Engineer: The target is the ribonuclease P protein component from Syntrophomonadaceae.

Target sequence: MLNRMFRISKSKDYQHTYRNGLKIPGKYLIAYISANGMGKNRFGVVASKKVGNAVKRNKAKRRLRAIARESQGKLSQGHDIVMIARQSMVGADYNRIEKDFYTVMKKARLC

Starting binder: NKIKKIIRELIEIFSDIVSELEEEMFAAFKGNSPESEAKAEIPHEMIQTLDDIIELLQDILDELQ

Co-folded model of the target and the binder:
């Protein structure tokens, strides 16, 4: 479970990141990233109906949350990060999704 | 096994509600007014709570294995 303190807590911050953030598409996820002026990274995780049924969406969300949780200490701090699961995540190996996450973060200059 | 089935059904129902709220929230994000911004607040809060509930239900389901 991703602790609430590491989630984007306000709707307007979420909206700001989605509308104005740096958009970096990966193979398995799309990230929207903006600076937040805090000493920590915060995450939002989305899995639309394009990912599949409820089971597939929840699995995608759980895997992205686990990756975000494990990324603490490995990324530059001070960013709000909205991650949108792509349909390609379904059936993909966790390690490949994790590698894609860090490729996306490197493109955003967070690692 | 009947308890596991019920828990899976609850997870599915809450997950479908979350999907509807996410659509509502992102639709509101595309608006250009304070009114549109306000429309996303309740869906955002509900998503946070429902995702927590879904995670707890999944944890219970995993323990029943």
């Amino acid at each position: 479970m991703l602790n609430r303190m590491f989630r984007i807590s306000k709707s307007k911050d979420y909206q700001h990141t989605y509308r104005n953030g740096l958009k970096i598409p990966g193979k398995y996820l799309i990230a929207y990233i903006s600076a937040n002026g805090m000493g920590k990274n915060r995450f939002g995780v989305v899995a639309s109906k394009k990912v599949g049924n409820a089971v597939k969406r929840n699995k995608a969300k759980r895997r992205l949350r686990a990756i975000a949780r494990e990324s603490q200490g490995k990324l530059s701090q001070g960013h709000d990060i909205v991650m949108i699961a792509r349909q390609s995540m379904v059936g993909a190996d966790y390690n490949r999704i994790e590698k894609d996450f860090y490729t996306v973060m490197k493109k955003a200059r967070l690692c | 096994n009947k308890i596991k089935k019920i828990i899976r059904e609850l997870i599915e129902i809450f997950s479908d509600i979350v999907s509807e709220l996410e659509e509502e929230m992102f639709a509101a994000f595309k608006g250009n007014s304070p009114e549109s911004e306000a429309k996303a607040e309740i869906p955002h809060e509900m998503i946070q709570t429902l995702d927590d509930i879904i995670e707890l239900l999944q944890d219970i389901l995993d323990e029943l294995q």

Analyst: Every structure and outcome here is a model's prediction, with no experimental test behind it.

Engineer: What does the binder gain or lose with F29L/D51F, one swap in each helix?

Analyst: It underperforms badly in silico, with no reliable placement on the target. F29 lay against target Y14, Q15 and Y18, while D51 formed salt bridges with target K61 and R65. Losing either the aromatic ring or the charge could be responsible.

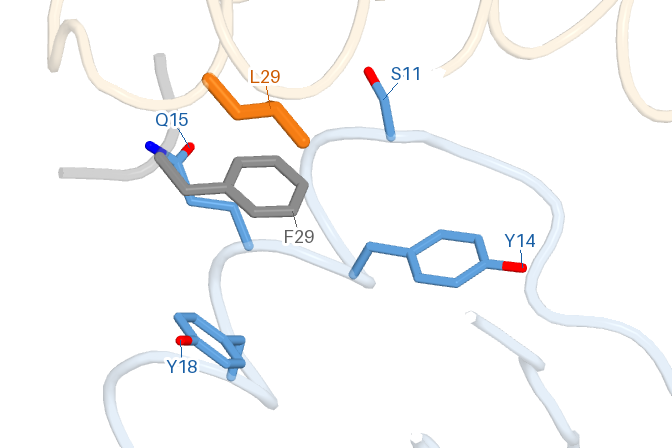
F29L beside target S11, Y14, Q15 and Y18, with the old side chain gray, the new one orange and target residues blue. The close-ups each come from a single predicted structure, whose polar contacts are dashed; the discussion ignores those that don't recur across predictions.

Engineer: And D16W/H44K?

Analyst: Predicted binding is much weaker, and the pose is uncertain. D16, in helix 1, paired with target R57. H44, in helix 2, hydrogen-bonded to the backbone of target I8 and nestled against K10, S11 and Y14. Removing an acid and adding a lysine probably suits this positively charged surface poorly.

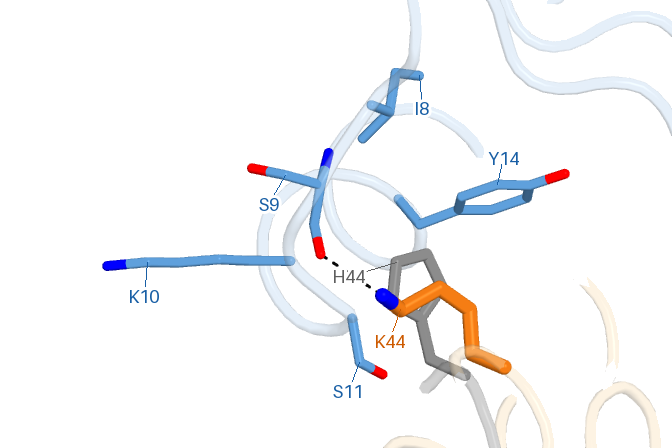
H44K with target I8, S9, K10, S11 and Y14.

Engineer: How does E20L/E22Y/Q48Y/L56Y fare?

Analyst: It is predicted to be strongly deleterious. Y22 reaches target Y14 and V46, and Y48 lies against target R4 and R7. However, helix 1 gives up its salt bridges from E20 and E23 to target K49 and from E22 to K61, and position 56 leaves target M1. The new packing apparently cannot compensate.

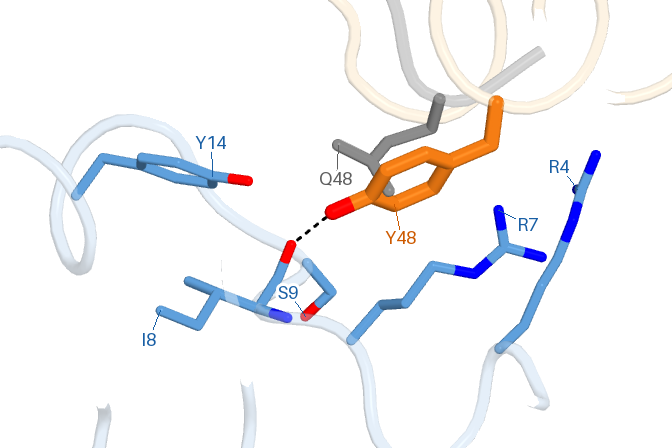
Q48Y with target R4, R7, I8, S9 and Y14.

Engineer: What about E23S/A40S/E55D/D59F?

Analyst: This candidate underperforms in silico. S40 adds hydrogen bonding to target S11, but S23 loses the bridge to target K49. In helix 2, the shorter D55 no longer pairs with target R65, and F59 abandons target R62. Those lost charge pairs are the likely cost.

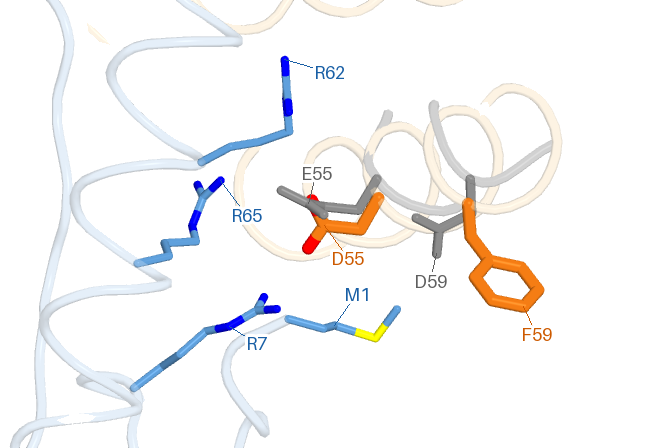
E55D/D59F with target M1, R7, R62 and R65.

Engineer: And E22D/E37S/E41D/T49I?

Analyst: The set is predicted to weaken binding. D22 keeps its charge but loses the bridge to target K61, perhaps for lack of reach. S37 gains a hydrogen bond to target Q15 while F29 loses one, and positions 41 and 49 still only graze the target.

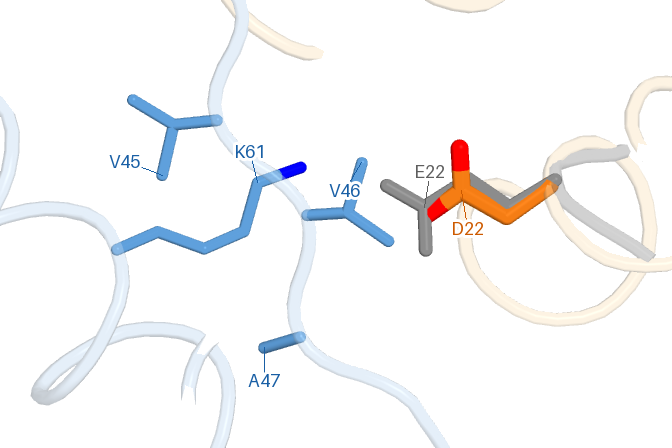
E22D with target V45, V46, A47 and K61.

Engineer: What happens with V18I/E22Y/K30F/E55F?

Analyst: Predicted binding is far weaker, with no dependable pose. V18 only brushed the target, and K30 bonded to target R19 through its backbone. E22 and E55 paired with target K61 and R65, which neutral aromatic rings cannot do by salt bridge, so I suspect those swaps.

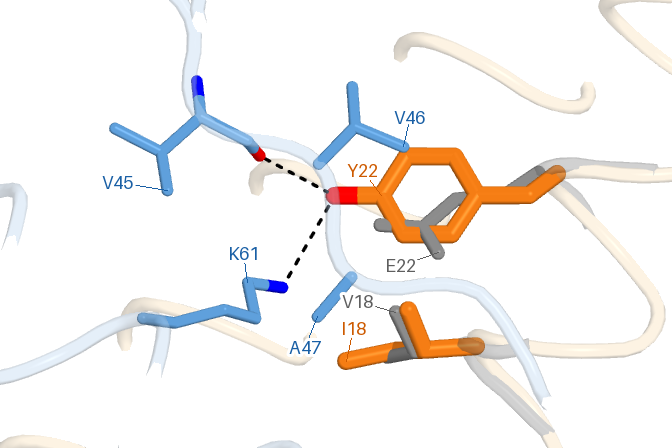
E22Y/V18I with target V45, V46, A47 and K61.

Engineer: What does I11M/G31S/E41Q/Q48M do?

Analyst: It outperforms the start in silico and becomes the current lead. In helix 2, E41 hardly met target S11, whereas Q41 hydrogen-bonds to it and to the backbone of target S9. An amide can donate to backbone carbonyls, as a carboxylate cannot. M48 trades a hydrogen bond to target R7 for packing against S9. M11 stays peripheral, and loop residue 31 loses its bond to target R19. Q41 looks influential, but no swap is isolated.

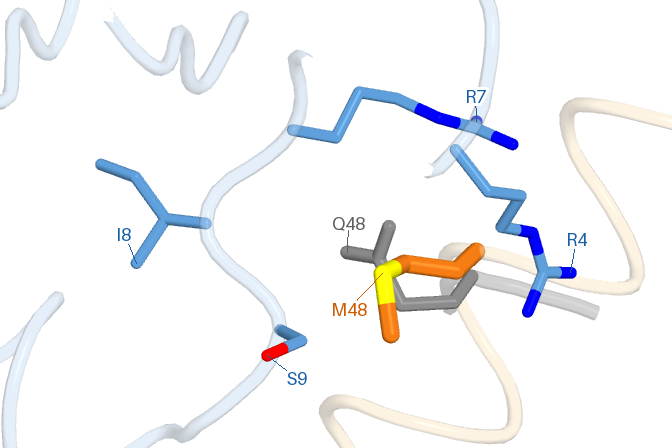
Q48M with target R4, R7, I8 and S9.

Engineer: On that background, what about M25L/E37Q?

Analyst: The pair is predicted to be beneficial, and both swaps carry forward. Q37, early in helix 2, rests against target Q15, which E37 only skimmed. L25, in helix 1, loses methionine's packing against target Y14. These contacts don't clearly explain the gain.

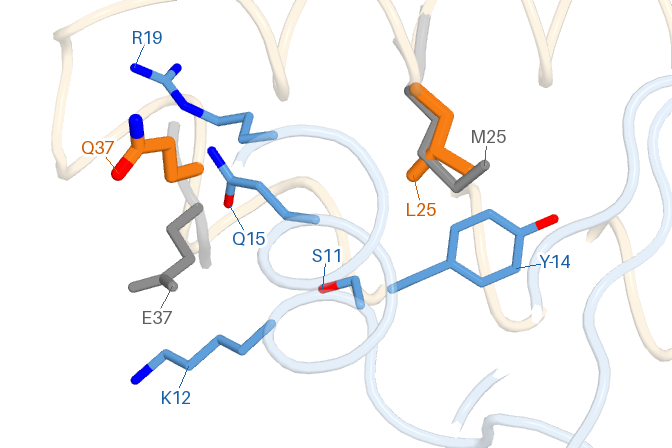
E37Q/M25L with target S11, K12, Y14, Q15 and R19.

Engineer: And K4M/A28L/N32D/K39R?

Analyst: Predicted binding is stronger, making this the current lead. In the loop, D32 forms a salt bridge with target R19, which N32 scarcely reached. That charge pairing plausibly helps, though the swaps come together. M4 and R39 make no lasting target contact, L28 only brushes target Q15, and Q37 loses its packing there.

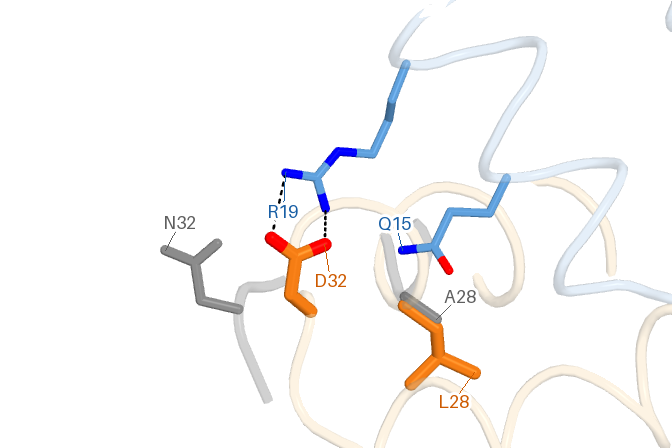
N32D/A28L with target Q15 and R19.

Engineer: How does E20D/E35S compare?

Analyst: It is predicted to be neutral, so the lead stands. D20 keeps helix 1's bridge to target K49, suggesting that either acid can reach. Position 35 stays off the interface.

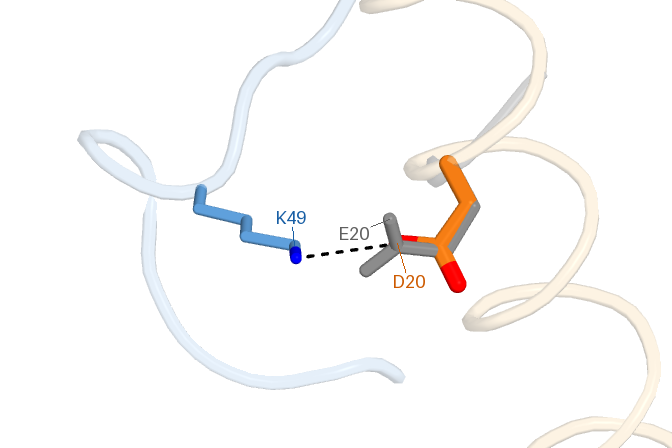
E20D with target K49.

Engineer: What about E23L/D62A?

Analyst: It underperforms the current lead in silico. L23 loses both packing and charge pairing with target K49. Near the end of helix 2, A62 loses the bridge to target R62, as does E55. New contacts from S19 to target K49 and R57 seem insufficient to replace them.

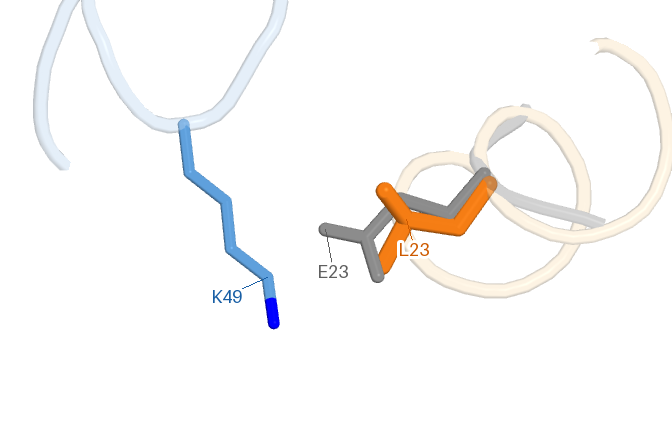
E23L with target K49.

Engineer: And M11H/D62N?

Analyst: These swaps are predicted to be deleterious. Uncharged N62 keeps only a faint contact with target R62. Position 11 remains marginal, but nearby E12 loses target A54, and S15 and D16 lose side-chain bonds to target R57. Either site could account for the decline.

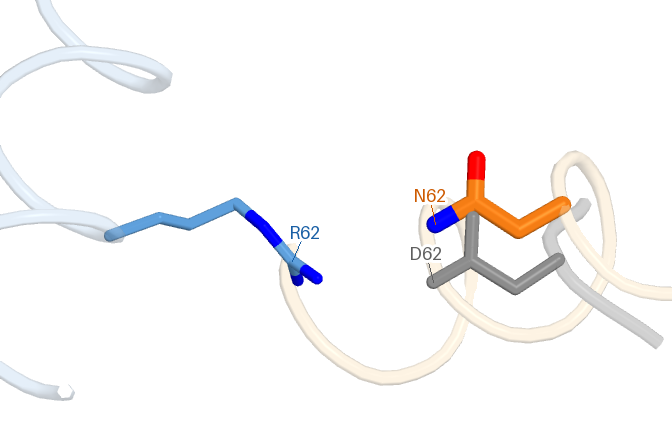
D62N with target R62.

Engineer: What follows from F26P/D62E?

Analyst: The pair is predicted to weaken binding greatly. E62 preserves the bridge to target R62, so suspicion falls on P26. Phenylalanine filled a hydrophobic patch formed by target Y14, Y18 and V46. Proline loses those contacts and may also distort helix 1.

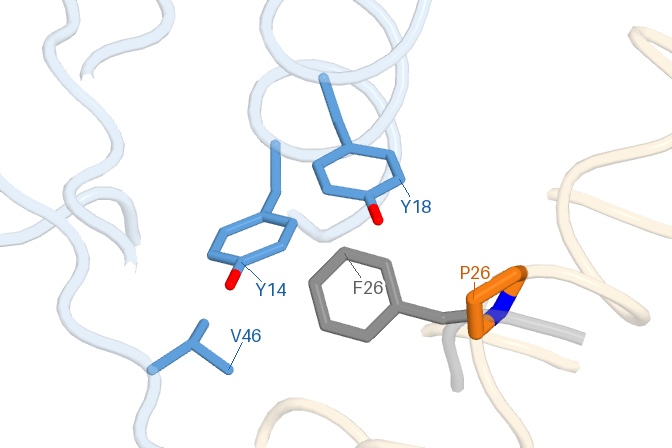
F26P with target Y14, Y18 and V46.

Engineer: How about D16M/L28H/K30D/Q41L?

Analyst: It underperforms by a wide margin in silico, and its placement is unreliable. Methionine cannot reproduce D16's bridge to target R57, nor can leucine supply Q41's side-chain hydrogen bonds around target S9 and S11. Those seem likelier causes than positions 28 and 30, which had little target contact.

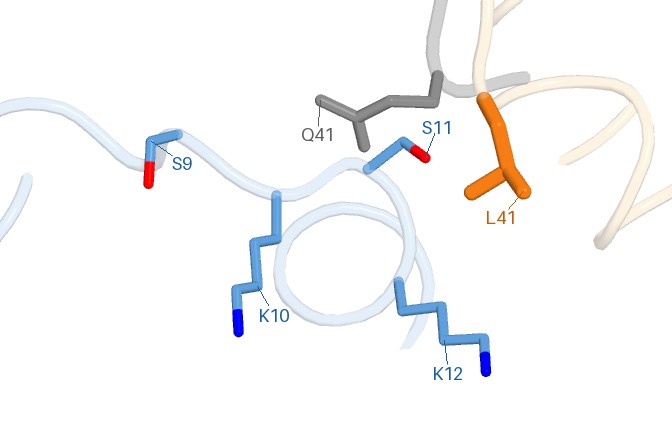
Q41L, overlaid on the current lead's pose, with target S9, K10, S11 and K12.

Engineer: And D16N/I60M?

Analyst: Predicted binding is essentially unchanged, and neither swap is kept. N16 replaces the salt bridge to target R57 with a hydrogen bond, so a polar partner may suffice there. Position 60, in helix 2, has no persistent target contact either way.

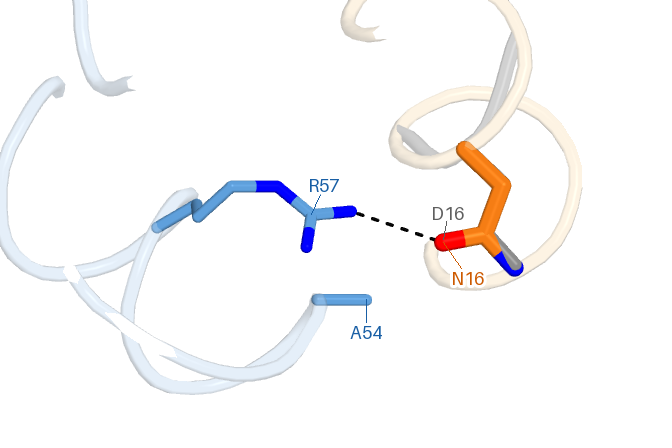
D16N with target A54 and R57.

Engineer: What about D16N/L57K?

Analyst: This combination is predicted to weaken binding. N16 again hydrogen-bonds to target R57, and its tolerance alongside I60M points to L57K. Binder position 57 doesn't engage the target, but neighboring L56 loses its packing against target M1. Lysine may disturb the packing between the binder's helices.

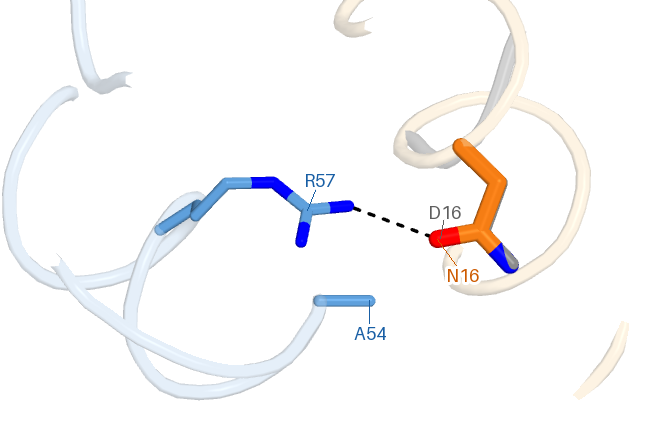
D16N with target A54 and R57.

Engineer: Which design comes out best overall?

Analyst: The one combining I11M/G31S/E41Q/Q48M, M25L/E37Q and K4M/A28L/N32D/K39R. Its predicted binding is far stronger than the start's, and its interface is modelled with confidence.

Final binder: NKIMKIIRELMEIFSDIVSELEEELFALFKSDSPESQARAQIPHEMIMTLDDIIELLQDILDELQ

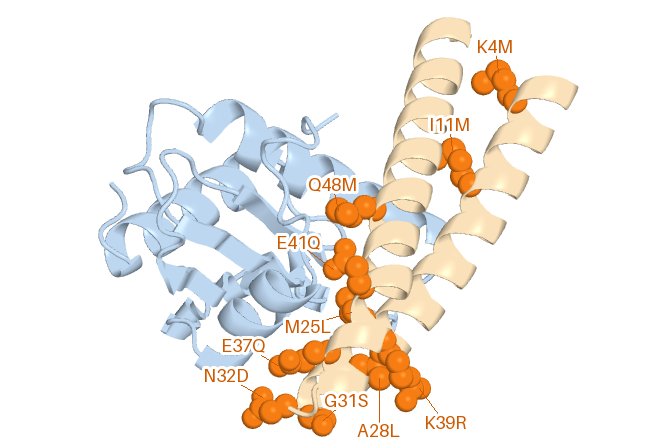
The whole final complex, with the target pale blue, the binder pale orange and side chains that differ from the start as orange spheres.

Engineer: What does this target want from a binder?

Analyst: The predictions favor acids facing its lysines and arginines, though grouped swaps leave individual contributions uncertain. On helix 1, that means E20 or D20 and E23 for target K49, E22 for target K61, and D16 or N16 for target R57. Loop residue D32 meets target R19. On helix 2, D51, D52, E55, D59 and D62 cover target R4, R7, K61, R62 and R65.

They also favor aromatic F26 and F29 around target Y14, with Q41 and H44 hydrogen-bonding along the target's I8 to S11 stretch and M48 packing beside it. They disfavor replacing interface acids with hydrophobic residues, shortening E22 or E55, putting proline in helix 1, and introducing lysine at binder position 44 or 57.